Scientist: The binder covers a long, largely hydrophobic surface across two helices of the flagellar FliJ protein from Fictibacillus.

The target sequence is: MSFHFSMEKVLSVKQKEKESIEQELGEAVQAFESIAEEIYSLLKRKEDIENQSNYTYQQRIVVNDLQNTQRFLLSMTNKIKELQPLLQRAR

The starting design, a 63-residue minibinder with two helices, is: MSELIRKFKRELRSFVKRERKMLRKQRRKASKDDEVSDEVIDILFDQAEDLLDDLKRSIDDLD

Co-folded model of the target and the binder:
């Protein structure tokens, strides 16, 4: 067995590791894009609700509006926390 | 990928700033309404500010 055969085996293993890492990166990017779309949808819905609330300003349901805002903020935080492990795998 | 994440974080931080400004404006309006007690207002708006701070922290923790 020559040194060249051992080097070829090392290079083949490194190439397979590179291909595996690139596949995981692609999956992480796709998951990020999917979650980002959900986050942008939540942001758009929040903006629409705020515009509708301004239109019906004379309504005095401050507690309900704040509870809805609290649920929205929790949902956003949870979605963003889903991104953290995906981004670390993409690194 | 780092540039995409950086742009995404910037947009989310801008949203957080907008929501905090709206929240404080709503707090001032609610304080002028005698139908809701000041204690309930303080509890609900303090909780919303804490959740907004948690959101900002989670955004800042994205790398």
């Amino acid at each position: 067995m020559s040194f060249h055969f051992s080097m070829e085996k090392v290079l083949s293993v490194k190439q397979k590791e590179k291909e595996s890492i690139e596949q995981e990166l692609g999956e992480a990017v796709q998951a990020f894009e999917s979650i980002a779309e959900e986050i942008y949808s939540l942001l758009k819905r929040k903006e629409d609700i705020e515009n509708q609330s301004n239109y019906t300003y004379q309504q005095r349901i401050v507690v309900n509006d704040l509870q809805n805002t609290q649920r929205f903020l929790l949902s956003m935080t949870n979605k963003i926390k889903e991104l953290q492990p995906l981004l670390q795998r993409a690194r | 990928m780092s540039e995409l994440i950086r742009k995404f974080k910037r947009e989310l931080r801008s949203f957080v700033k907008r929501e905090r400004k709206m929240l404080r404006k709503q707090r001032r309006k609610a304080s002028k309404d005698d139908e809701v007690s000041d204690e309930v207002i303080d509890i609900l708006f303090d909780q919303a500010e804490d959740l907004l701070d948690d959101l900002k922290r989670s955004i800042d923790d994205l790398d």

Colleague: Every structure and binding change here is a computational prediction, not an observation. Mutations are always in the binder, and their contact partners are on the target.

Scientist: On binder helix 1, Ile5 touches target Leu87, Lys7 has no steady partner, and Phe8 nestles among Phe32, Ala36, Ile39, Tyr40 and Leu83. On helix 2, Ile59 meets Ile80. Should p.Ile5Ser, p.Lys7Glu, p.Phe8Ile plus p.Ile59Val be considered a gain-of-binding candidate?

Colleague: No, it is predicted to lose binding heavily. No reliable pose emerges. Shrinking three hydrophobic contacts probably costs too much packing.

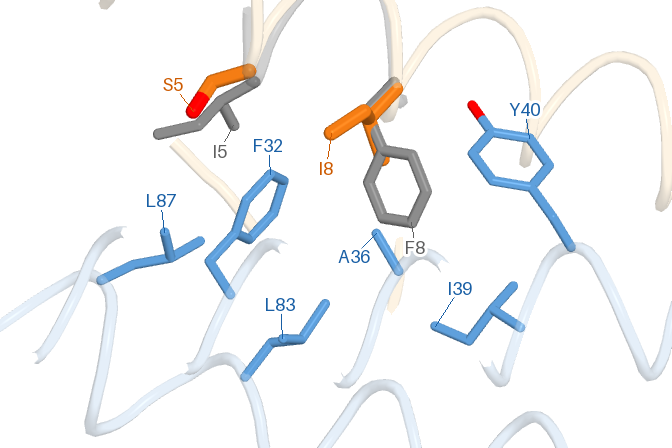
Mutations p.Phe8Ile and p.Ile5Ser overlaid on the earlier pose, with old side chains gray, new ones orange, and target residues, including Phe32 and Leu87, blue. These views use one predicted model apiece and draw its polar contacts as dashes; some don't hold up in repeat predictions, and the text doesn't count them.

Scientist: Binder Glu19 pairs with target Lys46, Phe45 touches Leu66, and loop residue Asp33 is free. Compared with the start, does combining p.Phe8Met, p.Glu19Asn, p.Asp33Trp and p.Phe45Arg improve binding?

Colleague: No, predicted binding declines sharply, again without a dependable pose. Losing two aromatic contacts is a plausible cause.

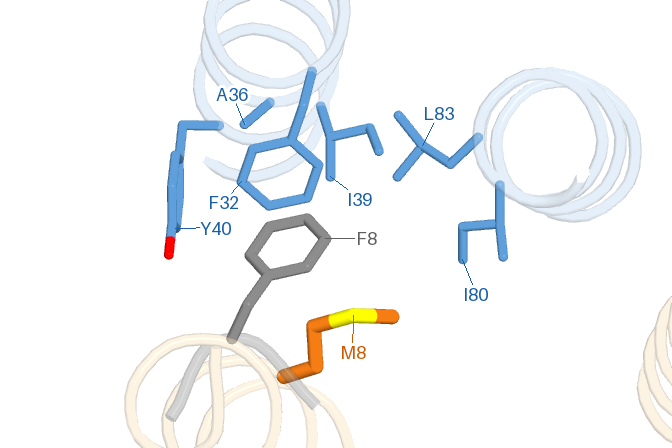
Mutation p.Phe8Met overlaid on the earlier pose, near target Phe32 and Tyr40.

Scientist: Binder Glu11 hydrogen-bonds to target Tyr40, while Ala48 on helix 2 grazes Gln70 and Leu73. Is p.Glu11Val with p.Ala48Thr favourable or unfavourable?

Colleague: Favourable, by prediction, making this the best design so far. Val11 rests against Tyr40, and Thr48 hydrogen-bonds to Gln70. Either could help: valine suits an aromatic face, and a hydroxyl suits an amide.

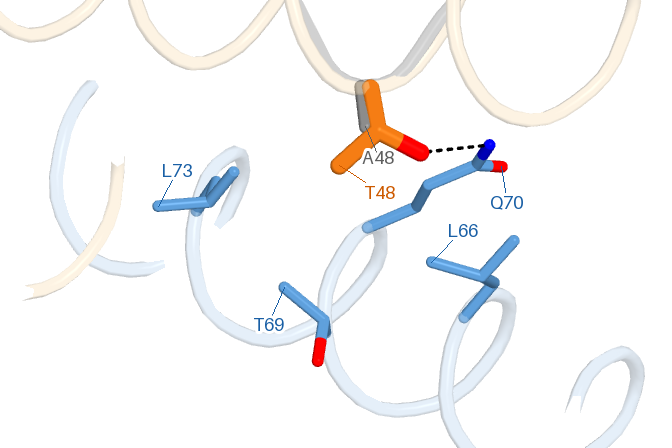
Mutation p.Ala48Thr beside target Gln70 and Leu73.

Scientist: The binder's terminal Asp63 forms a salt bridge with target Arg91. With p.Asp63Asn, would binding get stronger?

Colleague: No, modelled binding stays about the same, so it isn't kept. Asn63 only brushes Leu87 and Arg91, suggesting the bridge contributes little.

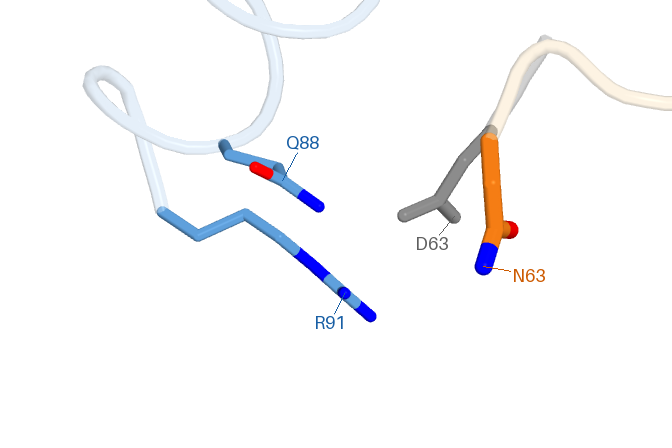
Mutation p.Asp63Asn near target Gln88 and Arg91.

Scientist: Would p.Phe8Ile with p.Thr48Ile, replacing the ring beside target Tyr40 and the hydroxyl bonded to Gln70, hurt the binder's grip?

Colleague: Yes, predicted binding weakens. Ile8 reaches only Phe32, and Ile48 touches Leu66 and Gln70 without the hydrogen bond. Isoleucine apparently lacks the reach for one site or the polarity for the other.

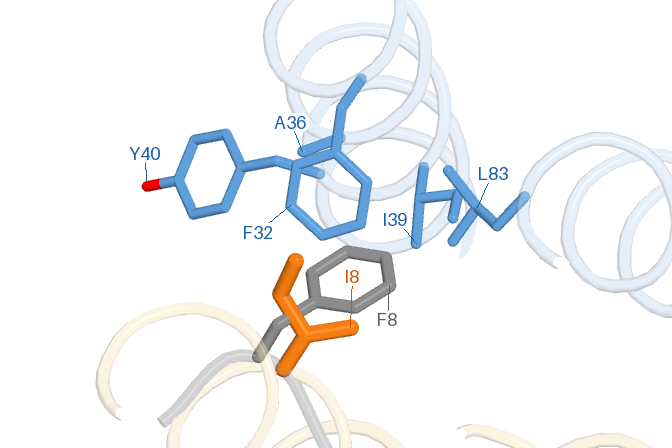
Mutation p.Phe8Ile with target Phe32, Ile39 and Tyr40.

Scientist: Binder Met1 touches target Val29; Phe15 on helix 1 meets Leu43, Lys46, Glu47 and Phe72; Ile59 meets Ile80; and Leu62 in the tail covers Ile80, Leu83 and Leu87. Is p.Met1Thr, p.Phe15Glu, p.Ile59Ser plus p.Leu62Ala a gain-of-binding candidate?

Colleague: No, the computed loss is large. Glu15 retains only Leu43, and the other three make faint contact at most. Stripping so much hydrophobic surface is the likely cause.

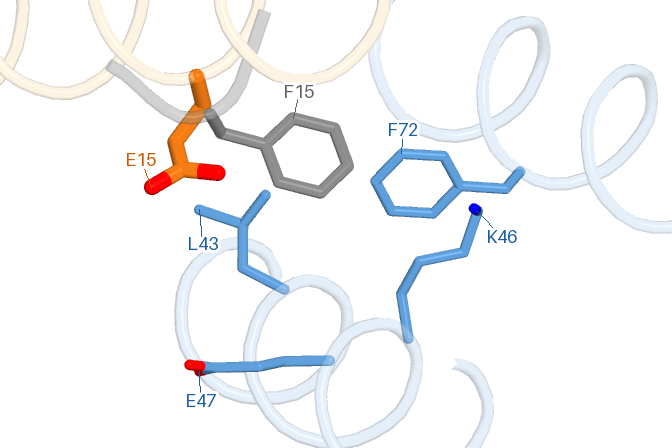
Mutation p.Phe15Glu with target Leu43, Lys46, Glu47 and Phe72.

Scientist: Binder Gln26 touches target Tyr57, loop residue Val36 grazes Gln59, Ser58 skims the surface around Ile80, and Asp63 pairs with Arg91. Do p.Gln26Ala, p.Val36Leu, p.Ser58Ala and p.Asp63Asn together improve on the best design so far?

Colleague: Yes, predicted binding improves, and all four carry forward. Ala26 and Leu36 lack steady partners, Ala58 remains peripheral, and Asn63 makes a backbone hydrogen bond with Arg91. These contacts explain little, though the alanines may stabilise the binder's helices.

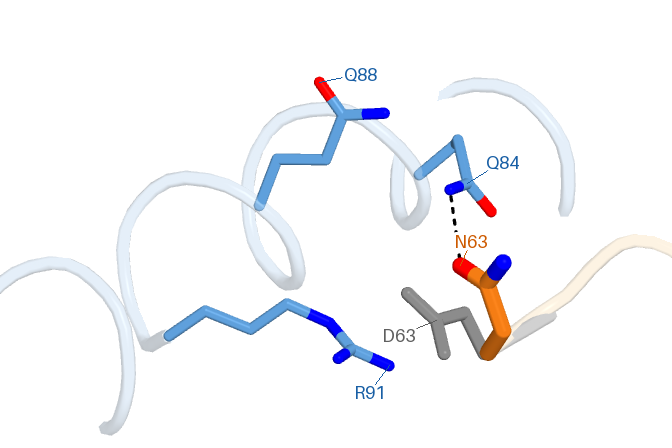
Mutation p.Asp63Asn near target Gln84, Gln88 and Arg91.

Scientist: Binder Phe8 and Leu62 share the patch around target Leu83. Is p.Phe8Glu with p.Leu62Asp favourable or unfavourable?

Colleague: Strongly unfavourable in the model. The pose shifts, Asp62 loses its contacts, and Glu8 sits against Phe32 and the like-charged Glu33. Carboxylates are costly to bury, so they probably suit this greasy patch poorly.

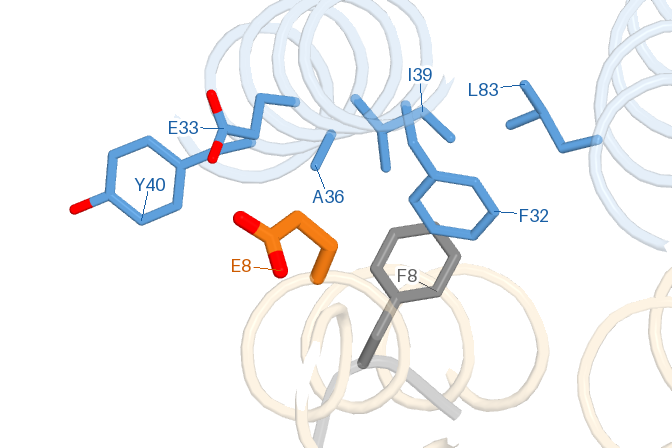
Mutation p.Phe8Glu near target Phe32 and Glu33.

Scientist: Binder Asn63 has that backbone bond with target Arg91. Would p.Asn63Tyr strengthen binding?

Colleague: No, expected binding hardly changes, so asparagine stays. Tyr63 lies against Leu87 and Arg91, with backbone bonds to Gln84 and Arg91. Extra contacts may count for little at a mobile chain end.

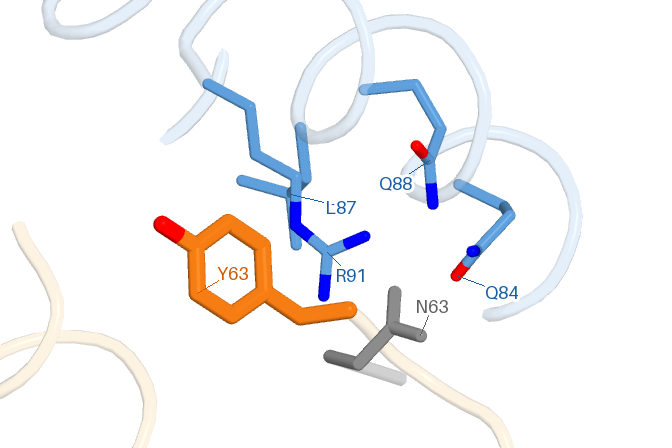
Mutation p.Asn63Tyr beside target Gln84, Leu87 and Arg91.

Scientist: Would p.Met1Glu with p.Phe8Met, changing the residues against target Val29 and the Tyr40 pocket, hurt the grip?

Colleague: Yes, modelled binding weakens. Glu1 merely grazes Ala90, while Met8 keeps most of the pocket but misses Ile39. Either the new charge or the missing ring could be responsible.

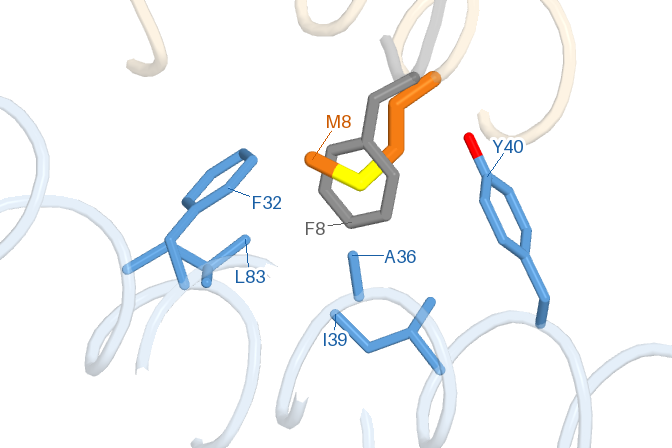
Mutation p.Phe8Met with target Phe32, Ile39 and Tyr40.

Scientist: Ile41 on binder helix 2 has no steady partner. Should p.Ile41Thr count as a gain-of-binding mutation?

Colleague: No, it is predicted to be neutral and isn't kept. Thr41 scarcely reaches target Gln59, so this position seems marginal.

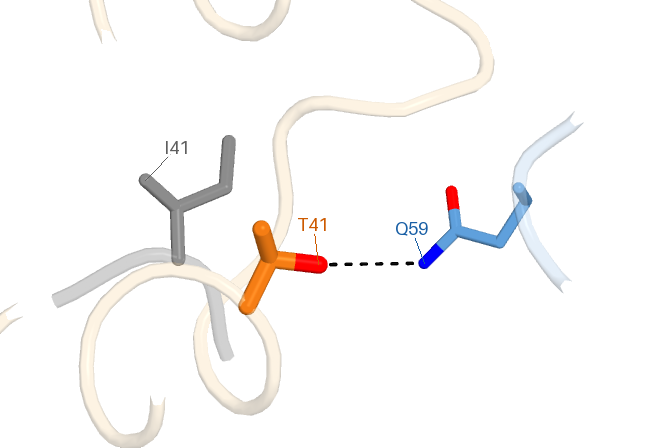
Mutation p.Ile41Thr near target Gln59.

Scientist: Binder Met1 rests on target Val29, and Asp54 on helix 2 brushes Thr77. Does p.Met1Glu with p.Asp54Glu improve on the best design so far?

Colleague: No, computed binding declines. Glu54 still brushes Thr77, but Glu1 has no steady partner, and binder Leu4 and Phe8 lose target Phe32. That casts suspicion on position 1, without isolating it.

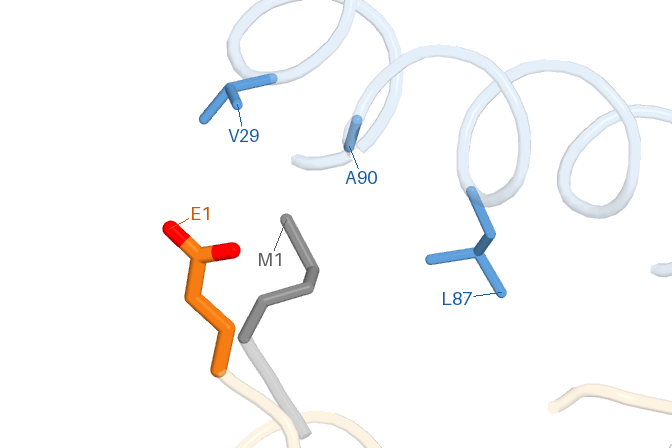
Mutation p.Met1Glu with target Val29, Leu87 and Ala90.

Scientist: Gln47 on binder helix 2 lightly touches target Gln70. Is p.Gln47Asn favourable or unfavourable?

Colleague: Neither; the prediction looks neutral, and glutamine stays. The shorter amide touches Gln70 just as lightly, so little seems at stake.

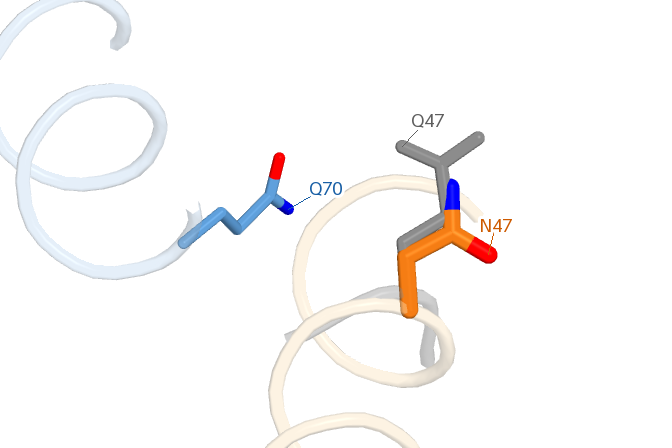
Mutation p.Gln47Asn beside target Gln70.

Scientist: Leu12 on binder helix 1 sits against target Leu43 and Ile80. If the binder carried p.Leu12Ala, would binding get stronger?

Colleague: Yes, it is predicted to strengthen, and the mutation carries forward. Ala12 only skims Leu43, but binder Met1 gains target Phe32, Leu87 and Ala90. Perhaps less bulk lets the helix settle more closely at its start.

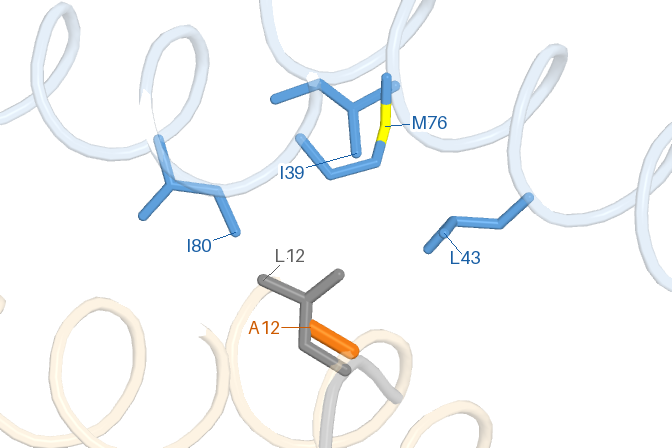
Mutation p.Leu12Ala with target Ile39, Leu43, Met76 and Ile80.

Scientist: On the same helix, Leu4 touches target Phe32 and Glu33, and Met22 grazes Glu50 and Tyr55. Would p.Leu4Lys with p.Met22Tyr hurt the grip?

Colleague: No, binding is expected to hold steady; neither is kept. Lys4 adds Val29 and a salt bridge to Glu33, and Tyr22 leans on Glu50. Competition from water may limit the bridge's value.

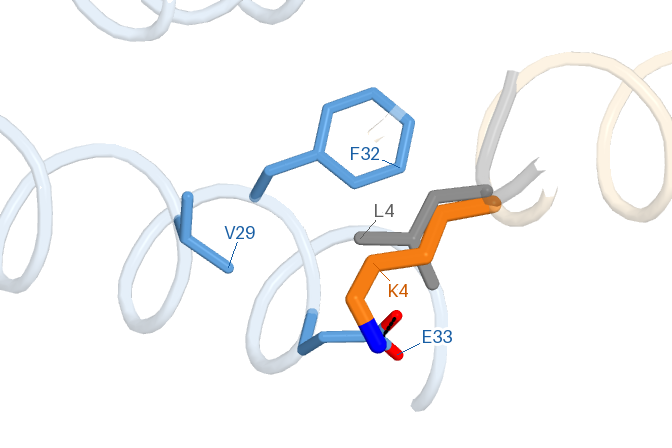
Mutation p.Leu4Lys near target Val29, Phe32 and Glu33.

Scientist: Binder Ile5 touches target Phe32 and Leu87, Val11 meets Tyr40, Thr48 bonds to Gln70, and Leu62 covers Ile80, Leu83, Gln84 and Leu87. Is p.Ile5Gln, p.Val11Met, p.Thr48Asn plus p.Leu62Val a gain-of-binding candidate?

Colleague: No, predicted binding falls steeply. Gln5 barely engages, Met11 trades Tyr40 for Phe32, Asn48 lacks the hydrogen bond, and Val62 retains only Leu87. These losses probably add up.

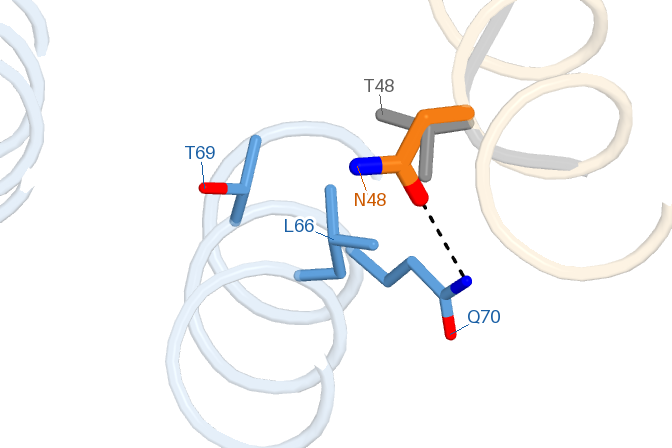
Mutation p.Thr48Asn near target Gln70, with the old binder overlaid on the new pose.

Scientist: Leu55 on binder helix 2 meets target Met76 and Thr77, and Leu62 still covers the Ile80 patch. Does p.Leu55Tyr with p.Leu62Phe improve on the best design so far?

Colleague: No, modelled binding declines. Tyr55 reaches Leu73, Met76 and Ile80, and Phe62 gains Phe32, which binder Met1 and Ile5 lose. The larger rings may crowd out helix 1.

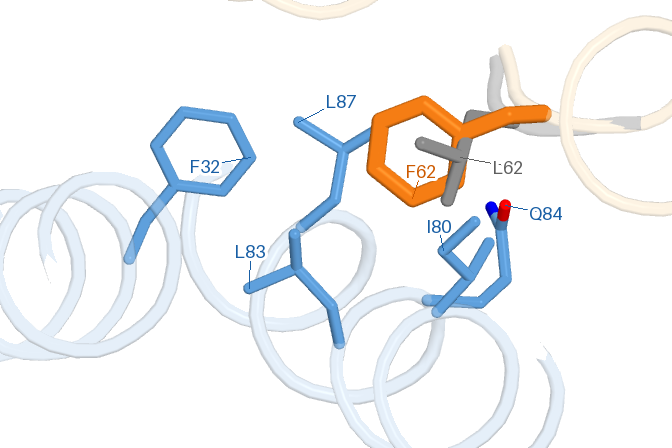
Mutation p.Leu62Phe with target Phe32, Leu83 and Leu87.

Scientist: On binder helix 1, Arg18 touches target Glu47, pairs with Glu50 and hydrogen-bonds to Asn51, while Glu19 lies near the like-charged Glu50. Loop residues Asp33 and Glu35 graze target Gln59. Is combining p.Arg18Val, p.Glu19Asp, p.Asp33Asn and p.Glu35Pro favourable or unfavourable?

Colleague: Very unfavourable, by prediction. The binder shifts: Val18 and Pro35 lack partners, Asp19 brushes Ile39, and Asn33 bonds to Glu50. Losing arginine's polar contacts may unseat it, though proline could also distort the loop.

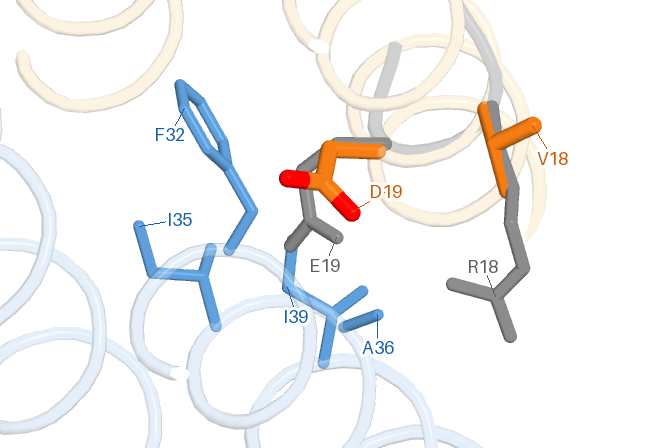
Mutations p.Glu19Asp and p.Arg18Val with target Phe32 and Ile39, the old binder overlaid on the new pose.

Scientist: Binder Ile5 and Phe8 still sit by target Phe32 and Tyr40, Glu19 by Glu50, and Thr48 by Gln70. Would p.Ile5Val, p.Phe8Met, p.Glu19Phe plus p.Thr48Ile strengthen binding?

Colleague: No, computed binding weakens greatly instead. In a shifted pose, Val5 keeps only Leu87, Met8 moves to Val29, Phe19 takes Ile39 and Tyr40, and Ile48 loses the hydrogen bond. The new ring may claim the vacated pocket, pulling the helix out of register.

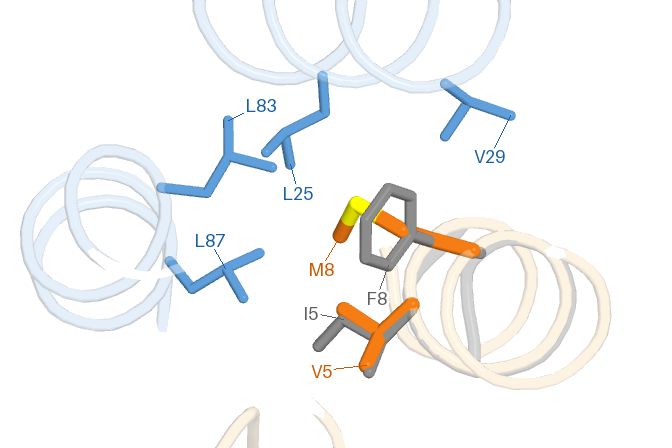
Mutations p.Phe8Met and p.Ile5Val near target Val29 and Leu87, the old binder overlaid on the new pose.

Scientist: Which design is best overall?

Colleague: The one carrying p.Glu11Val, p.Leu12Ala, p.Gln26Ala, p.Val36Leu, p.Ala48Thr, p.Ser58Ala and p.Asp63Asn. Its predicted binding is far better than the start's, with a confidently modelled interface.

Its sequence is: MSELIRKFKRVARSFVKRERKMLRKARRKASKDDELSDEVIDILFDQTEDLLDDLKRAIDDLN

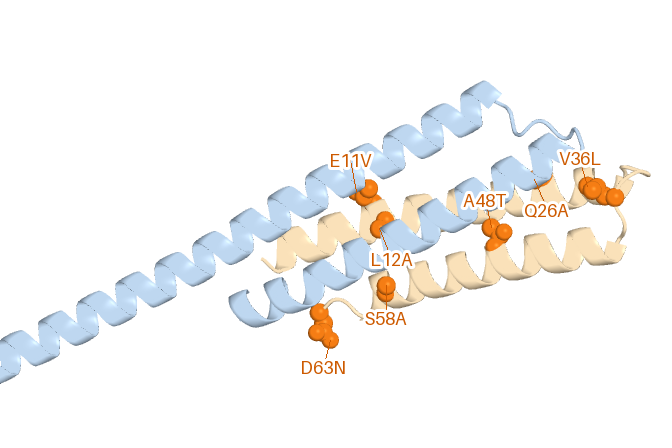
The final complex, with the target pale blue, the binder pale orange, and side chains that differ from the start as orange spheres.

Scientist: So what does this target want from a binder?

Colleague: The predictions favour closely fitted hydrophobic side chains. Binder Phe8 fills the pocket by target Ile39 and Tyr40, and Phe15 covers Leu43 and Phe72. Binder Met1, Ile5 and Leu62 gather around target Leu87, while the leucines of helix 2 and Ile59 line the stretch from target Val63 to Ile80. A small residue is preferred at binder position 12, the only gain traced to a single mutation.

They also favour binder Val11 against target Tyr40, a hydroxyl at position 48 for Gln70, and arginine at 18 for Glu50 and Asn51, though that evidence comes from combined mutations. Position 63 is tolerant, and extra contacts at the rim bring little. The predictions argue against acidic residues on the hydrophobic patches, replacing the ring at position 8, and enlarging positions 55 and 62 together.